Designing a minibinder against a Thermoprotei nucleotidyl transferase domain

Our target comes from a Thermoprotei protein containing a polymerase nucleotidyl transferase domain.

Target sequence: MSSWVKFRFSHLRRWKEYTEKVAKAVRDLEPNAEVYVIGGVAEDRITVLSDIDILIVIKRKLNNKERKRLRVEILLRAMDAYELPFDAPVEIHLENEDEAKRFFELSKKVIRIS

The site spans helices, strands and loops, and mixes aromatic, aliphatic and charged side chains. We approach it with a 71-residue minibinder built on three helices.

Starting binder: SFFVRLLRRLGGHPPPATSAEVYESRLEALDRWSAAIEDLDISPESRRRLRAKLDEQRRIYAELLRRERAA

This is the structural model for those sequences.
């Protein structure tokens, strides 16, 4: 097994831990938000190319500028306060309730974290 | 980034990769991140924290790549 494959797999098996760290950061910054795992991790179709897709449902409208800013602040908090590794293969999807509907409609399964 | 990851998910195959190719890919991603953080509307303190994290990661992967190529 190549070192790249071992590197990716070591992170992907820790997806529960990583999503919990992100959820704690979200709770600190947006206490009413909901956090879900979606995509290949939730649907048990993980490959070495997979990311850990985290859907964060925000209870207010965000413009694109605020969305980009909040994504960075969540990641910084997760890394600084909750020890999320910088190279963890997470993808943050910040959506309001209306925007989140398409993720729920397109997903075969979602896993609620908080 | 998002589009590259989406395309790879649709393909479903892991890329064949040497250790050097992995380190090179990470350095390229770090360069894209470095450019992206300069355009973000975040506090100067948050920008400094991100720069420091990126610089440290860049240093690590550059050293790993150098050692791999010398082997």
């Amino acid at each position: 097994m190549s070192s790249w494959v071992k590197f990716r797999f070591s992170h992907l098996r820790r997806w529960k831990e990583y999503t919990e760290k992100v959820a704690k950061a979200v709770r600190d910054l947006e206490p009413n938000a909901e956090v879900y795992v979606i995509g290949g991790v939730a649907e048990d179709r993980i490959t070495v190319l997979s990311d850990i897709d985290i859907l964060i449902v925000i209870k207010r409208k965000l413009n694109n500028k605020e969305r980009k800013r909040l994504r960075v602040e969540i990641l910084l908090r997760a890394m600084d306060a909750y020890e999320l590794p910088f190279d963890a293969p997470v993808e943050i999807h910040l959506e309001n309730e209306d925007e989140a509907k398409r993720f729920f409609e397109l997903s075969k399964k979602v896993i609620r974290i908080s | 980034s998002f589009f590259v990851r989406l395309l790879r998910r649709l393909g479903g195959h892991p890329p064949p990769a040497t250790s050097a190719e992995v380190y090179e890919s990470r350095l390229e991603a770090l360069d894209r991140w470095s450019a992206a953080i300069e355009d973000l509307d975040i506090s100067p303190e948050s920008r400094r924290r991100l720069r420091a994290k990126l610089d440290e990661q860049r240093r690590i992967y550059a050293e790993l790549l150098r050692r791999e190529r010398a082997a």

Every structure and outcome here reflects a model's prediction, not a laboratory measurement. A script picks the changes, always on the binder, and each candidate is compared with the best design so far, the incumbent.

Candidate 1. V22M on the binder: predicted binding goes up. The starting design has no reliable pose, whereas M22, in helix 2, settles against target W4 and F7. Methionine is longer and more flexible than valine, which probably helps it fit these rings. This becomes the incumbent.

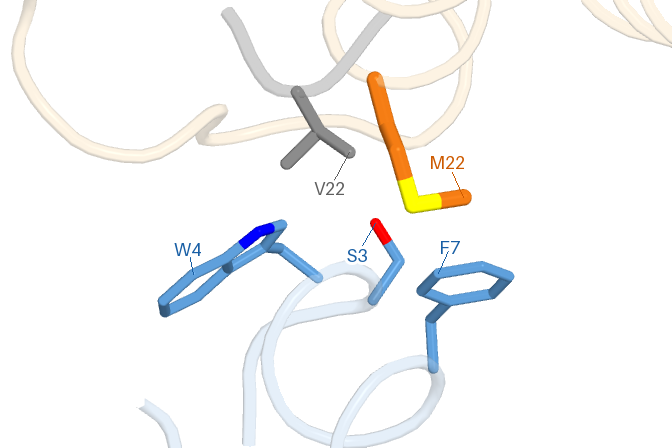
V22M beside target S3, W4 and F7, with the old side chain gray, the new one orange and target residues blue. In every panel, a dashed line is a polar contact in that particular model; the text goes by what most predictions agree on, which may be fewer bonds.

Candidate 2. With S1I+P15F+D41E+Q57Y, the binder is predicted to be looser than the incumbent, and its pose becomes uncertain. Previously, binder S1 made a backbone hydrogen bond to target V90, loop residue P15 touched target W4, D41 paired with target K65 and R69, and Q57 lay against target F86. Larger side chains may fit poorly, but we cannot single one out.

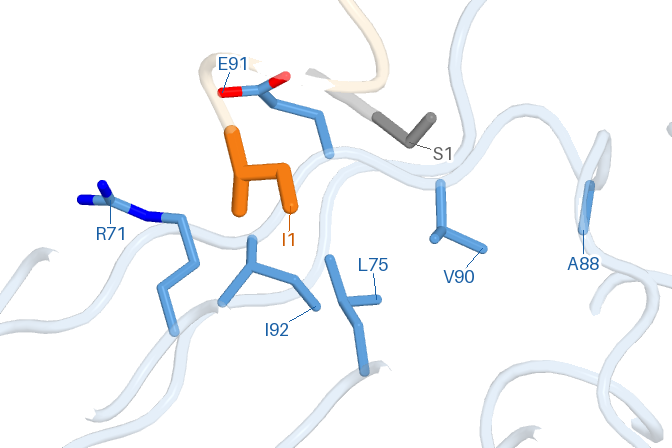
S1I, overlaid on the earlier pose, near target A88, V90 and E91.

Candidate 3. We assess F2Y+R49L+L54V+Q57R; in prediction it badly underperforms the incumbent, with no dependable pose. In helix 3, binder R49 had formed salt bridges with target E73 and D80, which leucine cannot do. Binder L54 and Q57 had covered target F86, while F2 only grazed target V90. Lost charge pairing and disturbed packing are both plausible causes.

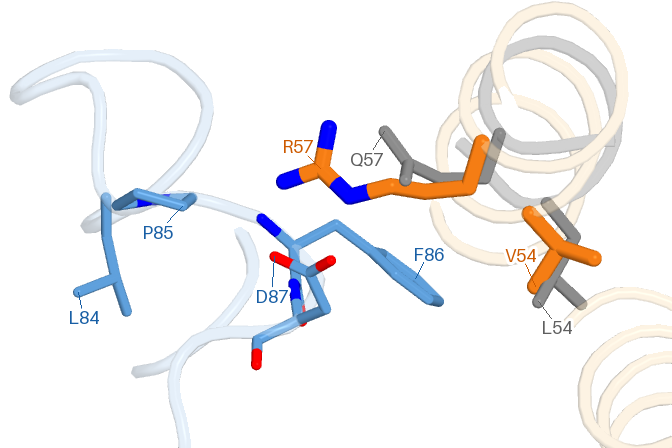
Q57R and L54V, overlaid on the earlier pose, near target F86 and D87.

Candidate 4. By the model's reckoning, V4L+K53H is a stronger binder than the incumbent. In helix 3, histidine keeps lysine's packing on target M79 and F86 and trades the salt bridge to target D80 for a hydrogen bond. A polar ring may suit this partly oily spot. In helix 1, position 4 shifts its glancing contact from target A88 to V90, and binder R8 no longer crowds the like-charged target R8. We keep both changes.

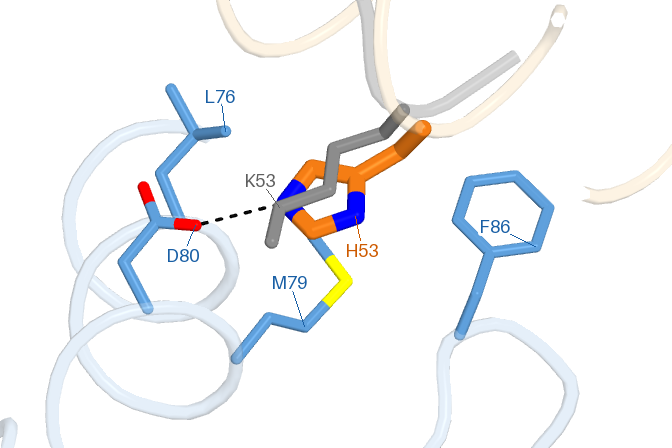
K53H among target L76, M79, D80 and F86.

Candidate 5. R26L+W33T+S43T+E63A sends predicted binding sharply up. In helix 2, R26 only brushed target D87, but L26 packs against target W4 and F7. Binder L7 and M22 gain contacts with target W4 and S3 respectively, although D41 stops packing on target K65. T33 just grazes target F86, and T43 and A63 make no lasting contact. Leucine against aromatic rings is the appealing explanation, but it is not isolated. All four changes carry forward.

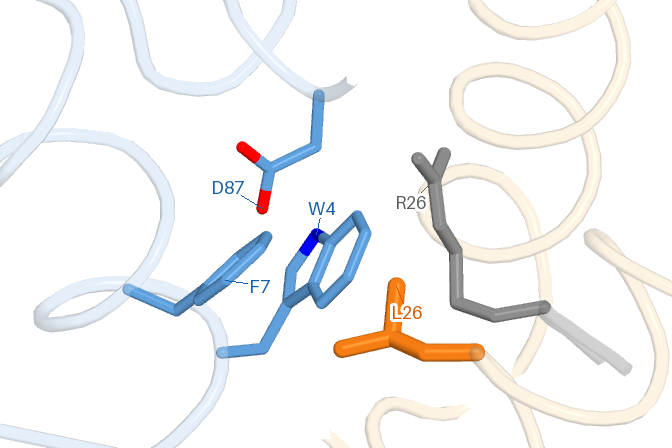
R26L beside target W4, F7 and D87.

Candidate 6. With S19G, the binder is predicted to be on par with the incumbent. Helix 2 gives up its hydrogen bond to target S3, and binder L7 leaves target W4. Neither contact appears essential, and the incumbent stays.

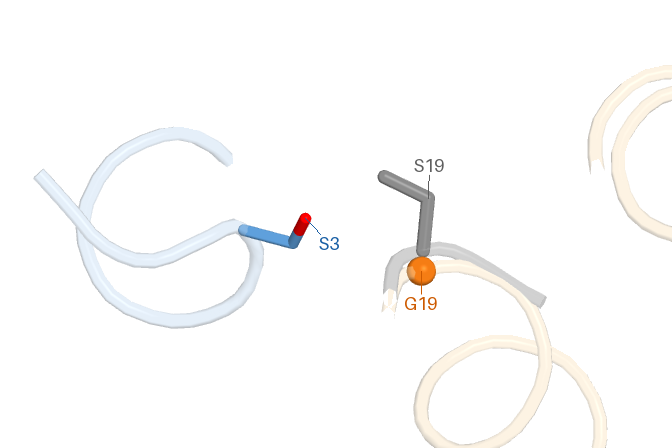
S19G beside target S3.

Candidate 7. We assess R8M+Y61Q; the modelled binder falls far short of the incumbent. Binder R8 had a salt bridge to target D51, and Y61, in helix 3, packed on target F7 and D87 while hydrogen bonding to D87. Neither replacement holds a steady contact. Methionine lacks the charge and glutamine the ring, so either could be responsible. Binder L26 also loses target F7.

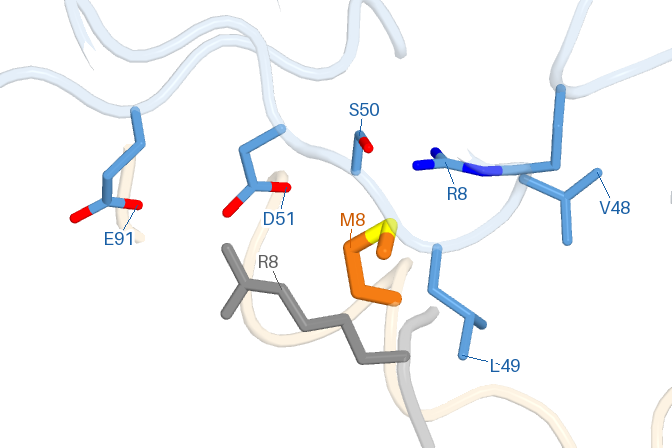
R8M near target R8, L49, D51 and E91.

Candidate 8. The model makes S1N+L6Q+G11M+L40E a stronger binder than the incumbent. Where S1 skimmed target E91, N1 hydrogen bonds to the backbone of target A88 and V90. At position 11 in helix 1, glycine hardly reached target L49; methionine packs against target W4, R8 and L49. In the loop, E40 adds a salt bridge to target K68, where leucine made no steady contact. Position 6 stays uninvolved, and binder F2 gains target V72. Several gains could contribute, and we adopt the whole set.

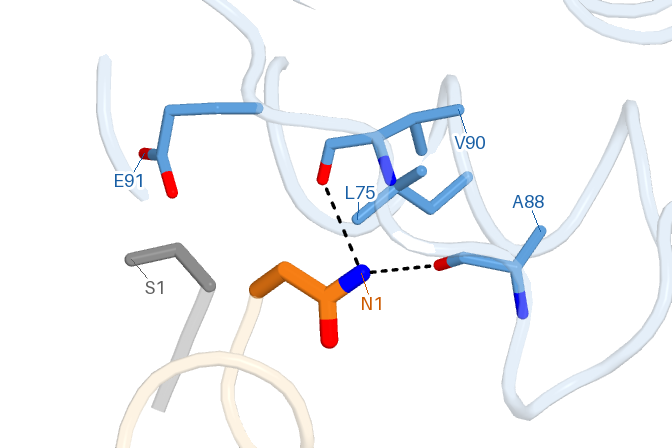
S1N near target L75, A88, V90 and E91.

Candidate 9. P15E+R49T+L50M+Y61F takes predicted binding far down, and the model cannot place the binder confidently. Threonine cannot replace R49's salt bridges to target E73 and D80, and phenylalanine lacks the hydroxyl Y61 could offer target D87. Binder P15 and L50 had packed on target W4 and L76 respectively. The polar losses are suspects, though neither is tested alone.

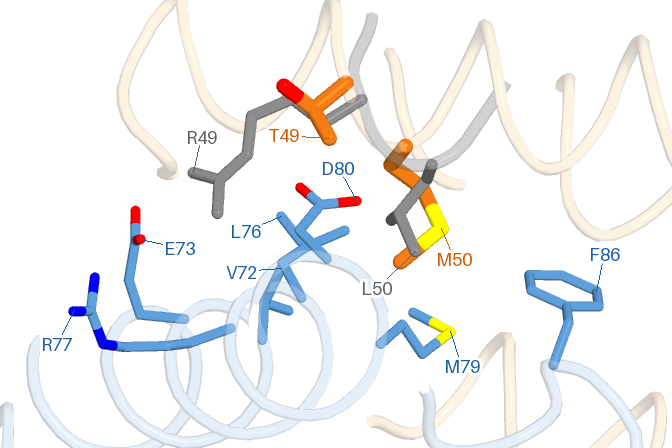
L50M and R49T near target E73, L76 and D80.

Candidate 10. With S19D, predicted binding is about level with the incumbent's. Aspartate hydrogen bonds to target S3, as serine did, and adds a backbone hydrogen bond, while binder P15 slips off target W4. Together with the glycine result, this suggests a tolerant position. We keep serine.

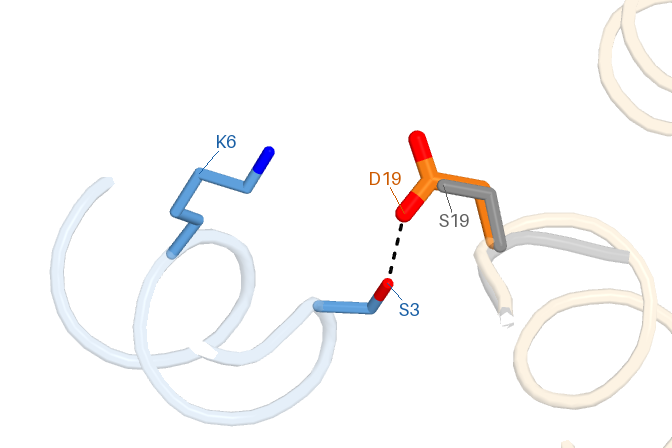
S19D near target S3 and K6.

Candidate 11. We assess L4V+M11F+L26R+R49I; it is predicted to do far worse than the incumbent, and no trustworthy pose emerges. Binder L4 had been resting on target D51, P89 and E91, M11 on target W4, R8 and L49, and L26 on target F7. We shorten the first, stiffen the second and charge the third, while also removing R49's salt bridges. Any of these could hurt.

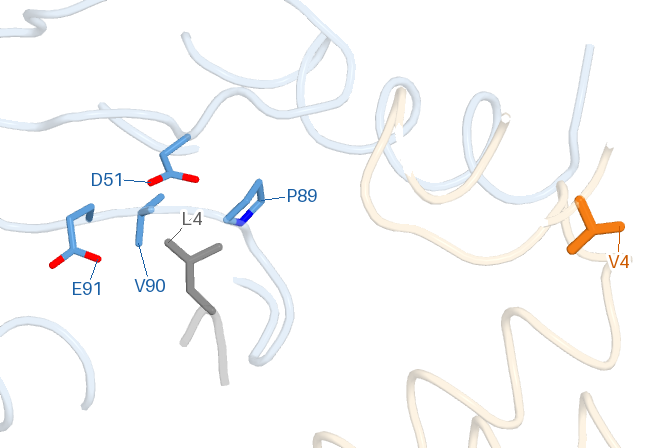
L4V, overlaid on the earlier pose, near target D51, P89 and E91.

Candidate 12. By the model's reckoning, L26Y is a much weaker binder than the incumbent. Tyrosine still packs on target F7, so the local contact does not explain the drop. Farther away, binder N1 exchanges its hydrogen bond to target A88 for one to E91, and binder L4 moves from target D51 and E91 to V90. Perhaps the bulkier ring alters how the whole binder sits.

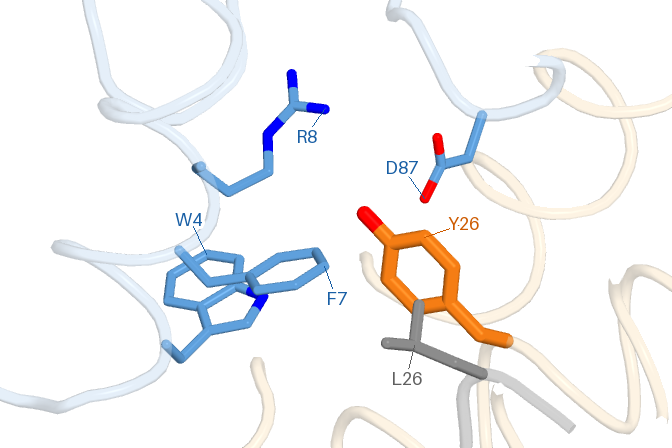
L26Y near target W4, F7, R8 and D87.

Candidate 13. F2L+Y61E brings predicted binding down. In helix 1, leucine fails to hold F2's contact with target V72. Glutamate gives up Y61's packing and hydrogen bond and puts a negative charge beside target D87, where repulsion is likely. Binder M11 also loses target L49, and E40 stops packing on target K68.

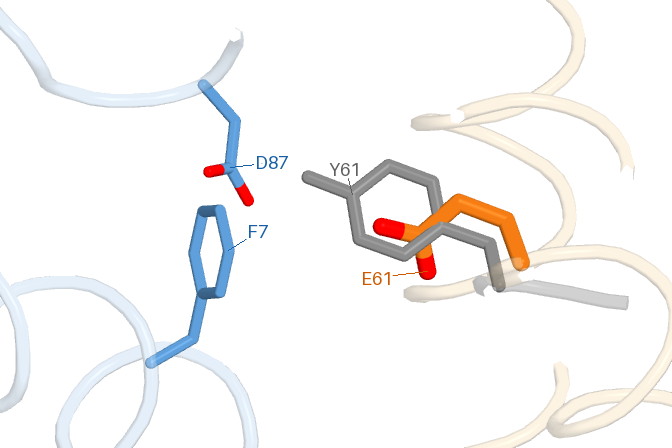
Y61E beside target F7 and D87.

Candidate 14. With L26P+Q57L, the binder is predicted to be far looser than the incumbent. L57 packs on target F86 and D87 as glutamine did, but P26 loses target F7. The pose shifts: binder N1 loses its hydrogen bonds, and F2 moves from target V72 to target R8 and D87. Proline may distort helix 2, although leucine's share is unknown.

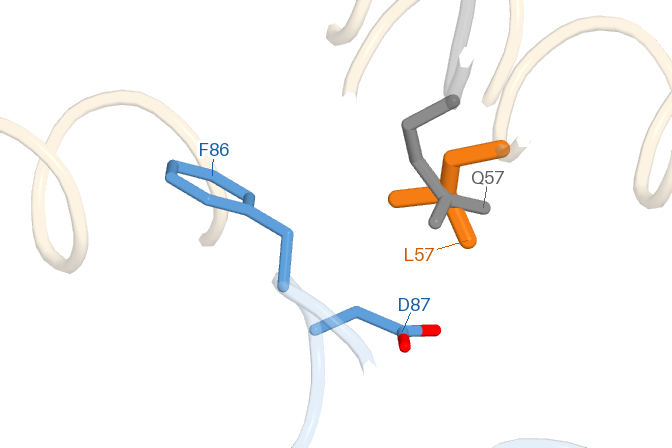
Q57L beside target F86 and D87.

Candidate 15. We assess F2L+L4P+P15N+L54N; the modelled binder underperforms the incumbent. L2 again misses target V72. P4 abandons leucine's packing and merely skims target A88 and V90, N15 has little hold on target W4, and N54 still meets target F86. Thinner hydrophobic packing, or a proline unsettling helix 1, could account for the decline.

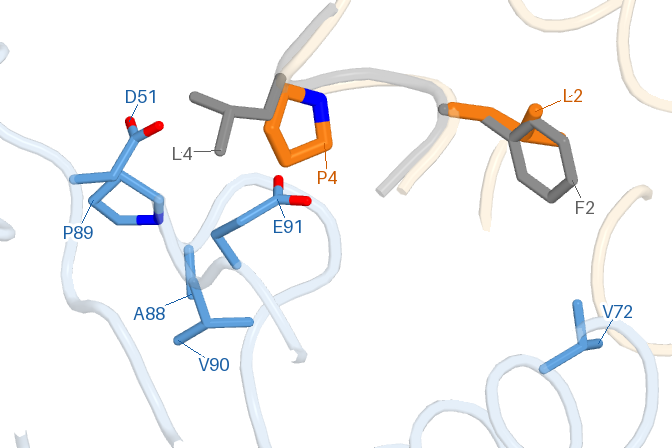
L4P and F2L near target D51, V72, P89 and E91.

Candidate 16. The model makes F3L+R8F+M22R+E40D a much weaker binder than the incumbent. Binder F3 had packed on target F86 and D87, a contact L3 loses. F8 finds target A88 and P89 but forfeits arginine's salt bridges to target D51 and E91. R22 still touches target W4 and F7, and D40 keeps the salt bridge to target K68 without the packing. The new packing apparently cannot offset the combined losses.

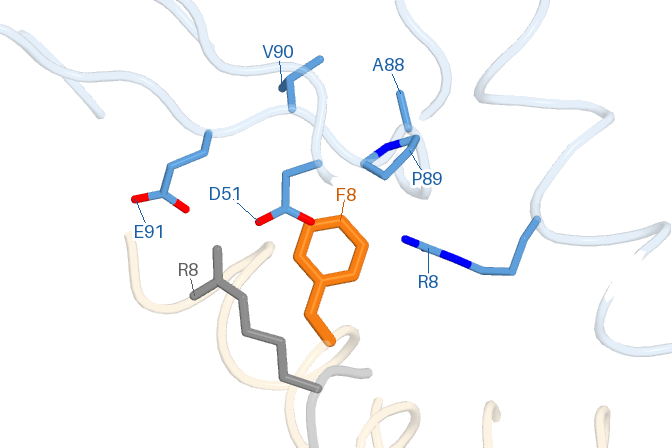
R8F near target D51, A88, P89 and E91.

Our best design is therefore candidate 8, which carries V22M, V4L+K53H, R26L+W33T+S43T+E63A and S1N+L6Q+G11M+L40E. It has a confidently modelled interface and is predicted to bind far better than the start.

Final binder: NFFLRQLRRLMGHPPPATSAEMYESLLEALDRTSAAIEDEDITPESRRRLRAHLDEQRRIYAALLRRERAA

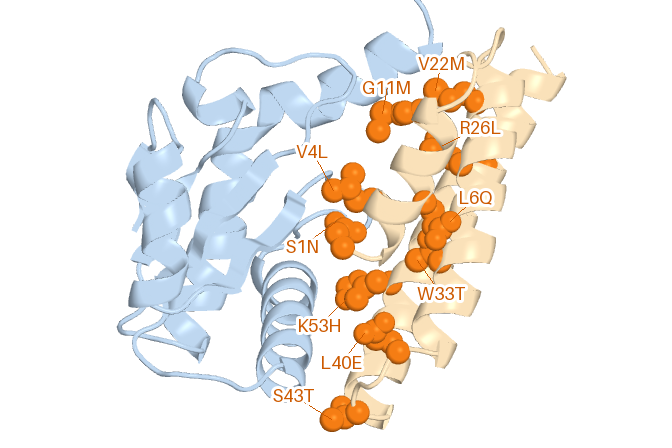
The final complex, target pale blue and binder pale orange, with side chains that differ from the start as orange spheres.

So what does this target want? The predictions favor flexible, nonpolar side chains around its W4 and F7: binder M22 and L26, with M11 and P15 alongside on W4. Single changes support methionine over valine at 22 and leucine over tyrosine at 26, and show that position 19 has some freedom. The other preferences rest on grouped changes and are less certain.

Around target F86 and D87, the predictions favor close packing from binder F3, L30, H53, L54 and Q57, plus Y61, which combines a ring with a hydrogen bond donor. Binder F2, L4 and L50 cover target V72, P89 and L76 respectively, while N1 bonds to the target backbone. They also favor complementary charges: binder R8 facing target D51 and E91, R49 facing target E73 and D80, and the acidic E40 and D41 facing target K68 and R69.

On this evidence, avoid removing those arginines, putting an acid beside target D87, shrinking the phenylalanines of helix 1, enlarging L26 to tyrosine, or introducing proline into the contacting helices.